Scientist: What is the target, and where does the binder sit?

Colleague: It is a DUF3343 domain-containing protein from Enterococcus, possibly just one domain of it. The site spans a helical face and neighboring strands and loops. All structures and binding effects here are computed predictions, not measurements.

Scientist: The target sequence is: MQKSLLTFANTHFAIKAETVLEAAGIVVAPMPLPVKLGGNLCGICLRISAAETVVAVERLKAAAAPPADVYQIVETAGGKEYVPWSS

The starting design, a 90-residue minibinder, is: GKLISEEELLKLRDKVVDFADKHGLKVDEEPLHDTLVKLRDNGGKVEEDVDKVLKKAEAQLKEMDEDEIKEYTTEIILYEMKKIIARANA

This is the structural model for those sequences.
């Protein structure tokens, strides 16, 4: 149902993170960094099931590939909104 | 080993550009070419790798709604290629 979005400082972290999450059996989908989240971030994010967010973040921290930020993706009539996830 | 010529590499670049045009995606040809050169220089099977990346991209686009397609860019295609390069060096 709900999805979470993981952002990264650079492409190296995003690739390492995707590799770690795939090895952990977590379904991960790369997607472009939404324009509204901009800044000094990698232009690629990783989308996962919200149910897996706690485990995913723990695994990424353990593998020295932590996300820069974590968001919950909220679907609205006006489109997608990105709500900071409390880690 | 299998060394792809510059002419063959440019044909693969054009193949990715044609894919992008087919799906209404913008592409920056210079970053694409640079990534393909790196893929070749890593001793990879460039044609096979490009075909796999495009096949994955087409399958993803086929399952997306209009809002998701609007956010999909060739940056994802380049990311998939960079991922192949990175994993080959791991």
């Amino acid at each position: 149902m709900q999805k979470s979005l993981l952002t990264f400082a650079n492409t190296h972290f995003a690739i390492k993170a995707e590799t770690v999450l795939e090895a952990a059996g977590i379904v991960v989908a790369p997607m472009p960094l939404p324009v509204k989240l901009g800044g000094n971030l990698c232009g690629i994010c990783l989308r996962i099931s919200a149910a897996e967010t706690v485990v995913a973040v723990e695994r990424l921290k353990a593998a020295a590939a932590p996300p820069a930020d974590v968001y919950q993706i909220v679907e609205t009539a006006g489109g997608k909104e990105y709500v900071p996830w409390s880690s | 080993g299998k060394l792809i010529s510059e002419e063959e590499l440019l044909k693969l670049r054009d193949k990715v550009v044609d894919f992008a045009d087919k799906h209404g995606l913008k592409v920056d040809e210079e970053p694409l070419h640079d990534t393909l050169v790196k893929l070749r220089d890593n001793g990879g099977k460039v044609e096979e790798d490009v075909d796999k990346v495009l096949k994955k991209a087409e399958a993803q686009l086929k399952e997306m709604d209009e809002d998701e397609i609007k956010e999909y860019t060739t940056e994802i295609i380049l990311y998939e290629m960079k991922k192949i390069i990175a994993r080959a060096n791991a």

The first step mutates the binder's glutamate 75 to aspartate. Glu75, in helix 5, rests against target Gly43 and Ile44. What happens?

Colleague: The calculation has no real preference, so the start remains the running best. The shorter aspartate only grazes target Ile44, suggesting that the original packing contributes little.

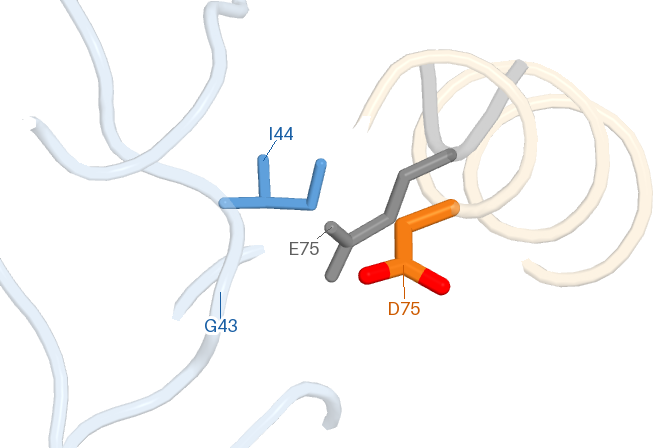
Glutamate 75 to aspartate near target Gly43 and Ile44, with the old side chain gray, the new one orange and target residues blue. Each close-up shows one of several predicted models, with close polar atoms joined by dashes; the discussion ignores those that don't recur across predictions.

Scientist: And glutamate 80 to isoleucine? Binder Glu80, in the same helix, lies near the like-charged target Glu18.

Colleague: That greatly underperforms in silico, and the binder has no reliable placement. Removing a repulsion might seem helpful, and the contacts don't explain the loss.

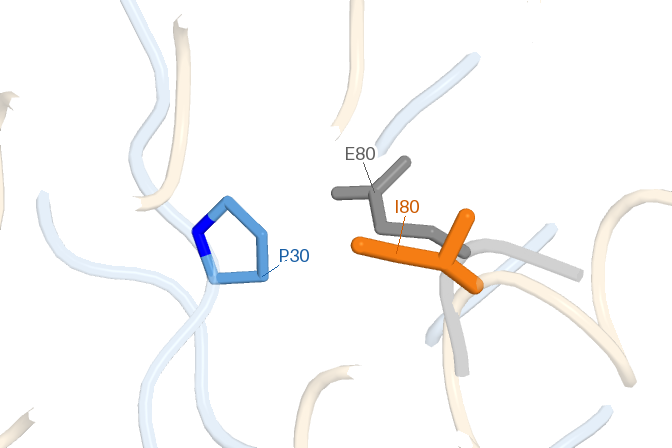
Glutamate 80 to isoleucine, shown with target Pro30.

Scientist: What about alanine 86 to leucine? Binder Ala86, late in helix 5, touches target Ile15.

Colleague: Predicted binding is about the same. Leucine reaches target His12 as well as Ile15, but extra nonpolar contact here apparently adds little.

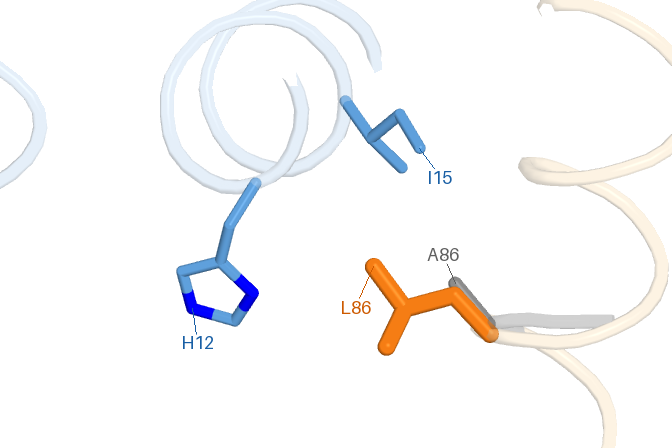
Alanine 86 to leucine beside target His12 and Ile15.

Scientist: Next is tyrosine 79 to phenylalanine. Binder Tyr79, in helix 5, nestles among target Thr11, Ala14, Ile15, Pro30 and Ile44, hydrogen bonding to Glu18 and the Ala14 backbone.

Colleague: It is predicted to bind more weakly. The ring keeps its neighbors, but both hydrogen bonds vanish with the hydroxyl, which probably anchors it. Binder Ala86 and Arg87 also lose their packing against target Ile15 and Thr19, respectively.

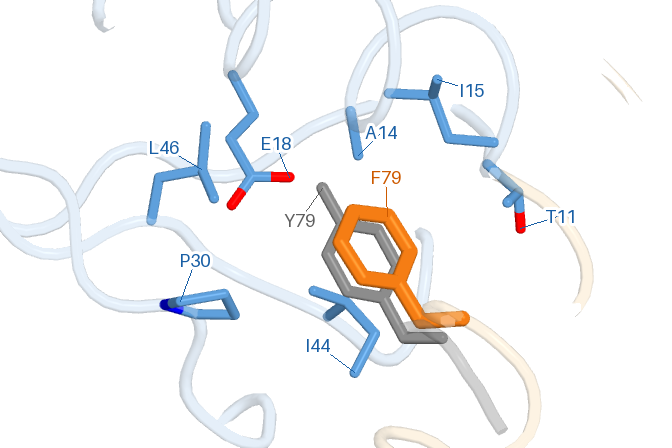
Tyrosine 79 to phenylalanine among target Thr11, Ala14, Ile15, Glu18, Pro30 and Ile44.

Scientist: How does glutamate 80 to tyrosine fare, again replacing the binder's acid near target Glu18?

Colleague: The calculation disfavors it. Tyrosine meets target Pro30, and binder Gln60, Tyr72 and Tyr79 gain contacts, but Ala86 and Arg87 lose packing. With isoleucine also losing, this position may suit large hydrophobic groups poorly.

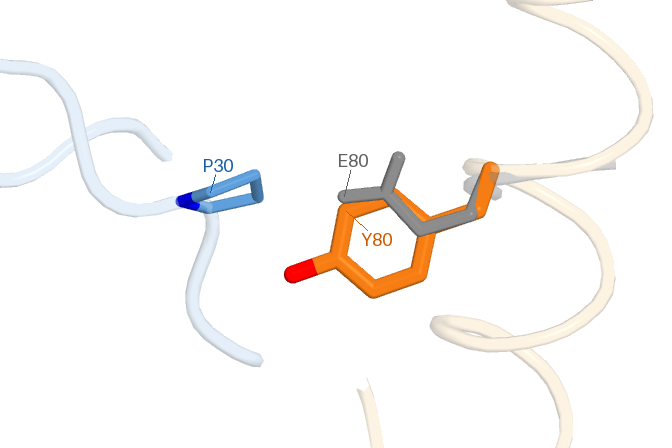
Glutamate 80 to tyrosine next to target Pro30.

Scientist: And glutamate 68 to tryptophan? Binder Glu68, in helix 4, forms a salt bridge with target Arg47.

Colleague: The two designs come out roughly level in silico. Tryptophan lies against target Met31, Pro32, Pro34 and Tyr82, perhaps just making up for the missing salt bridge.

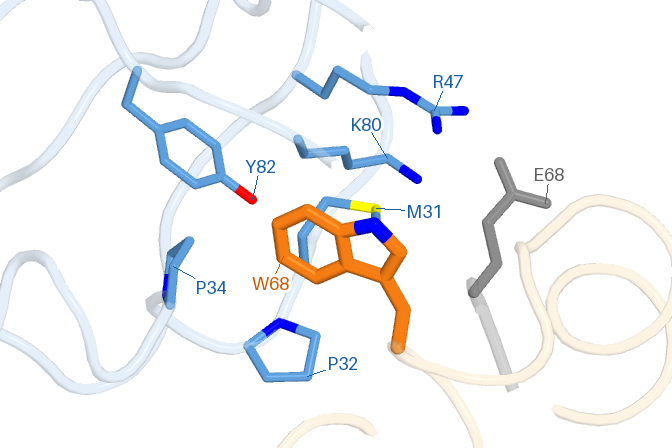
Glutamate 68 to tryptophan with target Met31, Pro32, Pro34, Arg47 and Tyr82.

Scientist: What of arginine 87 to tyrosine? Binder Arg87, near the end of helix 5, leans on and hydrogen bonds to target Thr19, and forms a salt bridge with Glu22.

Colleague: That underperforms in silico. Tyrosine retains a hydrogen bond to target Thr19 but loses the packing and salt bridge. A long, positive side chain likely suits this acidic patch better.

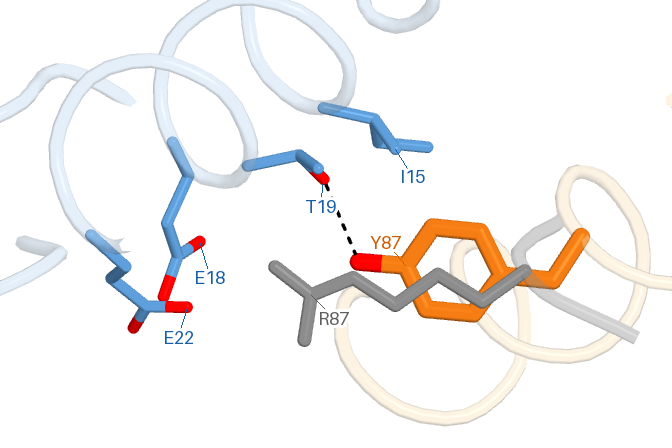
Arginine 87 to tyrosine near target Thr19 and Glu22.

Scientist: Now take lysine 82 to threonine. Binder Lys82, in helix 5, only brushes target Ile15.

Colleague: Predicted binding hardly changes. Threonine makes the same faint contact, so the position seems peripheral.

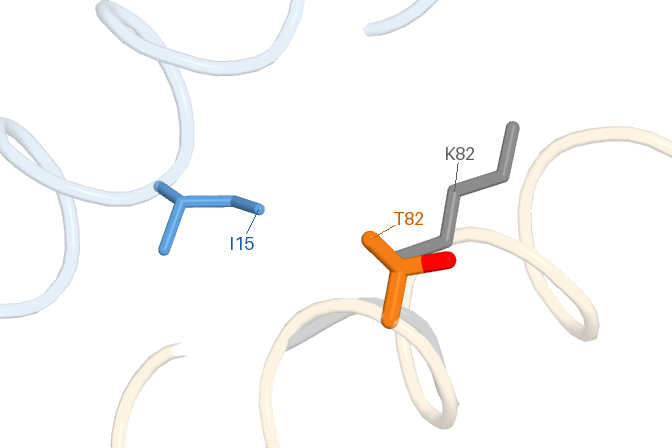
Lysine 82 to threonine beside target Ile15.

Scientist: And isoleucine 76 to glutamine? Binder Ile76, in helix 5, sits against target Pro30, Met31 and Pro32.

Colleague: The calculation favors it, and it becomes the running best. Glutamine contacts target Pro32 and Ile44 and hydrogen bonds to the Gly43 backbone. Binder Met64 and Glu68 now reach target Met31, and binder Glu71 reaches Pro32. The amide probably satisfies an exposed backbone group, which isoleucine cannot, and may help seat the neighboring segment.

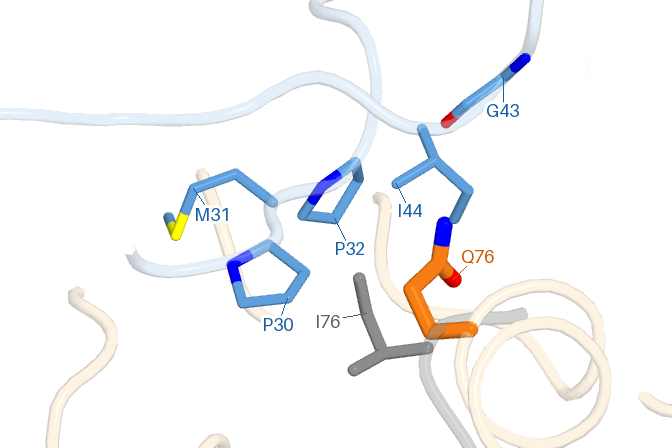
Isoleucine 76 to glutamine among target Pro30, Met31, Pro32, Gly43 and Ile44.

Scientist: On that design, what does methionine 64 to glutamine do? Binder Met64, in a loop, covers target Met31 and Pro32.

Colleague: It is predicted to bind much more weakly. Glutamine finds no lasting contact. Binder Asp65 loses its salt bridge with target Lys80, while binder Glu68 and Gln76 lose packing on target Met31 and Ile44, respectively. Methionine's nonpolar chain likely holds this region down.

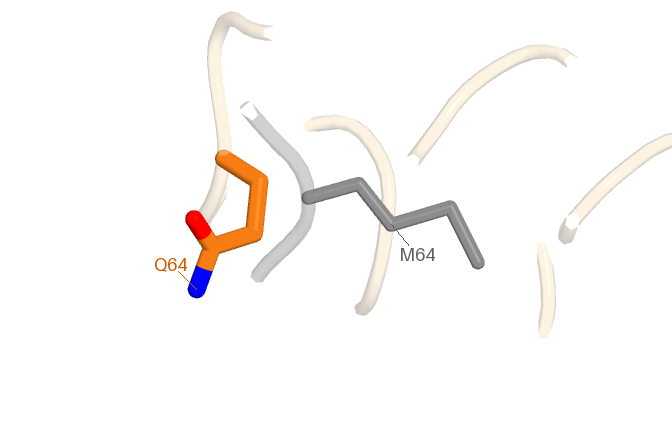
Methionine 64 to glutamine, with the old binder overlaid on the new pose and no target residue close enough to draw.

Scientist: What about tyrosine 79 to phenylalanine in this background? The binder's tyrosine has the same pocket and hydrogen bonds as before.

Colleague: Here it is strongly disfavored by the calculation. The ring's packing survives, but the bonds to target Ala14 and Glu18 go, as does binder Arg87's packing on target Thr19. That again points to the hydroxyl.

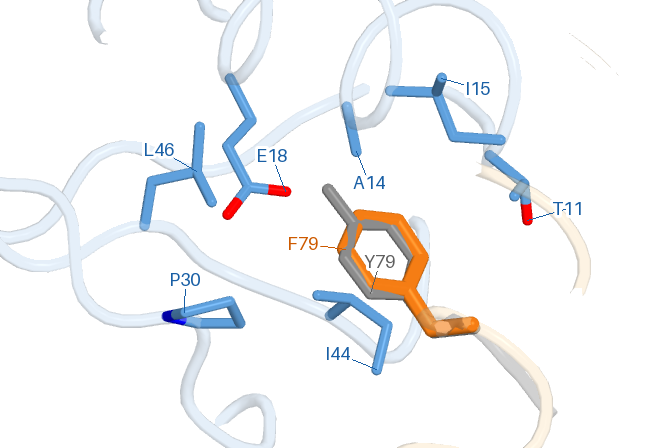
Tyrosine 79 to phenylalanine with target Ala14, Glu18 and the surrounding Thr11, Ile15, Pro30 and Ile44.

Scientist: And tyrosine 79 to serine, in that same pocket?

Colleague: It underperforms by a wide margin in silico, leaving the binding pose uncertain. Serine has a hydroxyl, but is presumably too short to fill the pocket or reach the same partners.

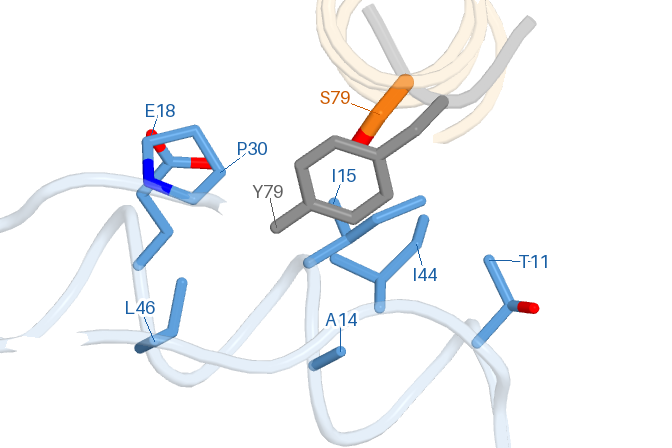
Tyrosine 79 to serine amid target Thr11, Ala14, Ile15, Glu18, Pro30 and Ile44.

Scientist: The next step is glutamate 75 to asparagine. In the running best, binder Glu75 rests on target Gly43.

Colleague: This is predicted to bind more tightly, and it carries forward alongside Gln76. Asparagine only skims target Gly43 and Ile44, and binder Glu80 no longer sits close to target Glu18. Since similarly sized aspartate made no difference earlier, shedding the charge may be what helps, though the backgrounds differ.

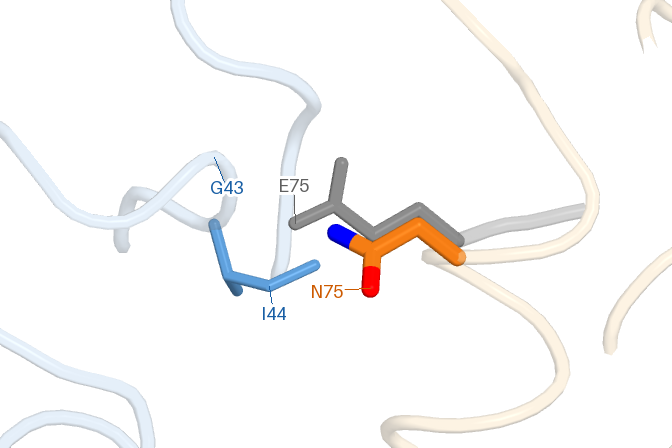
Glutamate 75 to asparagine near target Gly43 and Ile44.

Scientist: From there, how about glutamine 60 to arginine? Binder Gln60, in helix 3, grazes target Pro30.

Colleague: The calculation disfavors that mutation. Arginine presses more fully on target Pro30, but binder Met64 loses contact with target Pro32, so the new contact may come at the expense of a more useful one.

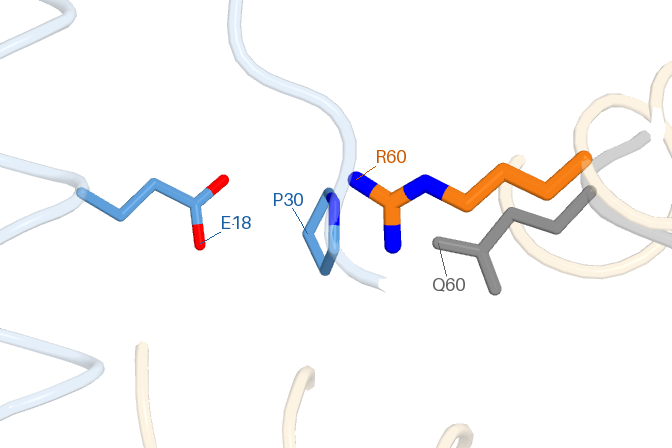
Glutamine 60 to arginine with target Glu18 and Pro30.

Scientist: And lysine 82 to arginine? Binder Lys82 now lightly touches target Thr11 and Ile15.

Colleague: It neither outperforms nor underperforms in silico. Arginine keeps those light contacts, and binder Glu80 is back near target Glu18. As with threonine, the position appears tolerant.

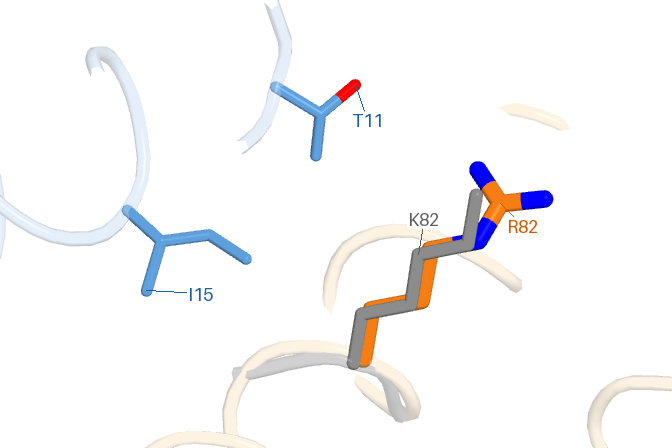
Lysine 82 to arginine beside target Thr11 and Ile15.

Scientist: What does lysine 15 to glutamate do? Binder Lys15, in helix 1, has no persistent contact with the target.

Colleague: Predicted binding is essentially unchanged. Glutamate also stays clear of the target, which is probably why reversing the charge matters so little.

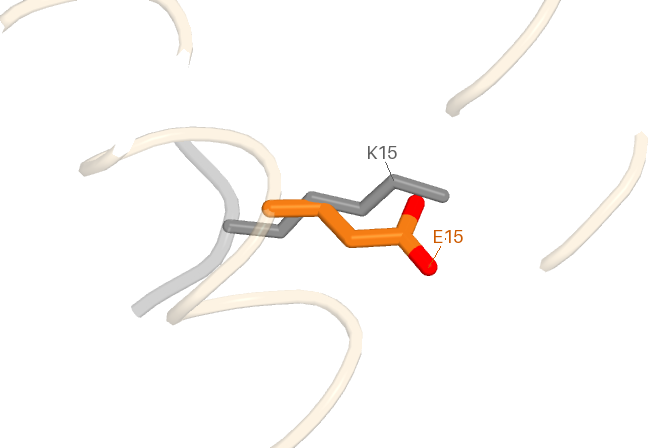
Lysine 15 to glutamate, with no target residue near enough to draw.

Scientist: And tyrosine 79 to tryptophan? The binder's tyrosine still fills its pocket, bonded to target Ala14 and Glu18.

Colleague: Far weaker binding is predicted, with no dependable pose. The larger ring may not fit, and it lacks the hydroxyl.

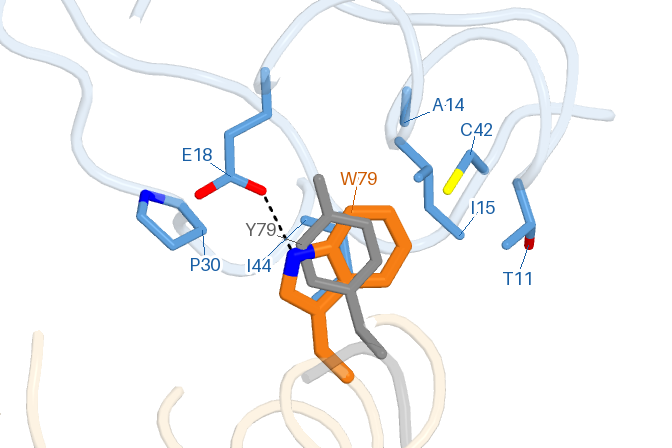
Tyrosine 79 to tryptophan among target Thr11, Ala14, Ile15, Glu18, Pro30, Cys42 and Ile44.

Scientist: What about tyrosine 79 to lysine, replacing those same contacts?

Colleague: The calculation heavily disfavors it and cannot place the binder with confidence. Lysine could in principle pair with target Glu18, but a flexible, charged chain is probably a poor substitute for a ring in a largely nonpolar pocket.

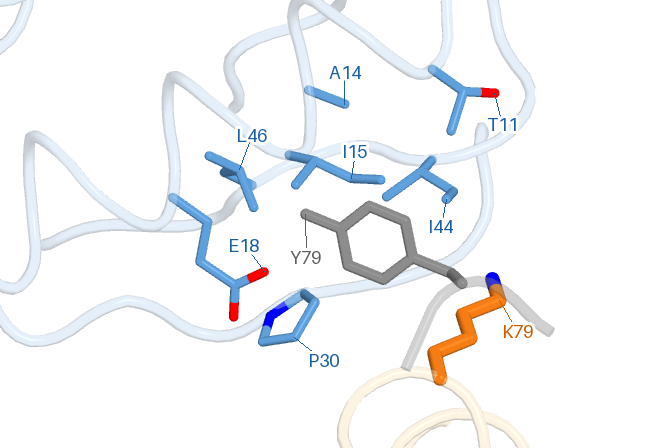
Tyrosine 79 to lysine among target Thr11, Ala14, Ile15, Glu18, Pro30 and Ile44.

Scientist: Which design is best overall?

Colleague: The one combining isoleucine 76 to glutamine with glutamate 75 to asparagine. It far outperforms the start in silico, and its interface is confidently modeled. Its sequence is: GKLISEEELLKLRDKVVDFADKHGLKVDEEPLHDTLVKLRDNGGKVEEDVDKVLKKAEAQLKEMDEDEIKEYTTNQILYEMKKIIARANA

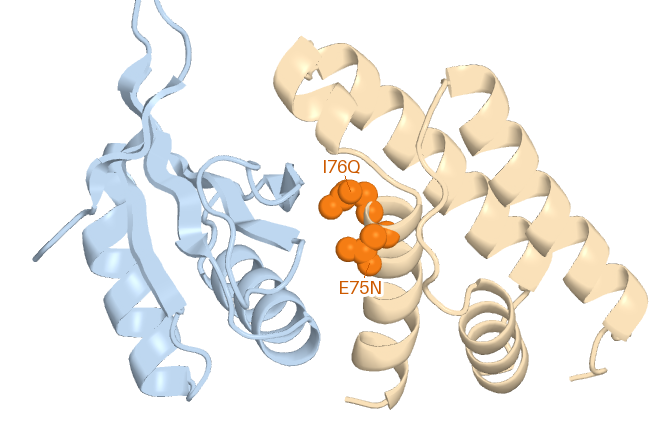
The final complex, with the target pale blue, the binder pale orange and side chains that differ from the start as orange spheres.

Scientist: So what does this target want from a binder?

Colleague: The predictions favor tyrosine at binder position 79, with its ring in the pocket and its hydroxyl bonded to target Glu18 and the Ala14 backbone. They also favor glutamine at 76 for the target's Gly43 backbone, neutral asparagine at 75, nonpolar methionine at 64 over target Met31 and Pro32, and positive arginine at 87 facing target Glu22.

In the final model, binder Lys83 also pairs with target Glu18, binder Asp65 and Glu68 pair with target Lys80, and binder Glu71 lies along target Pro32, Pro34 and Val35, bonding to the Val35 backbone. No step isolates those contributions.

The calculations argue against replacing Tyr79 or Arg87, or putting glutamine at 64, arginine at 60 or large hydrophobic residues at 80. The mutations at binder positions 15, 68, 82 and 86 make little predicted difference, so added contact alone is no guarantee of a gain.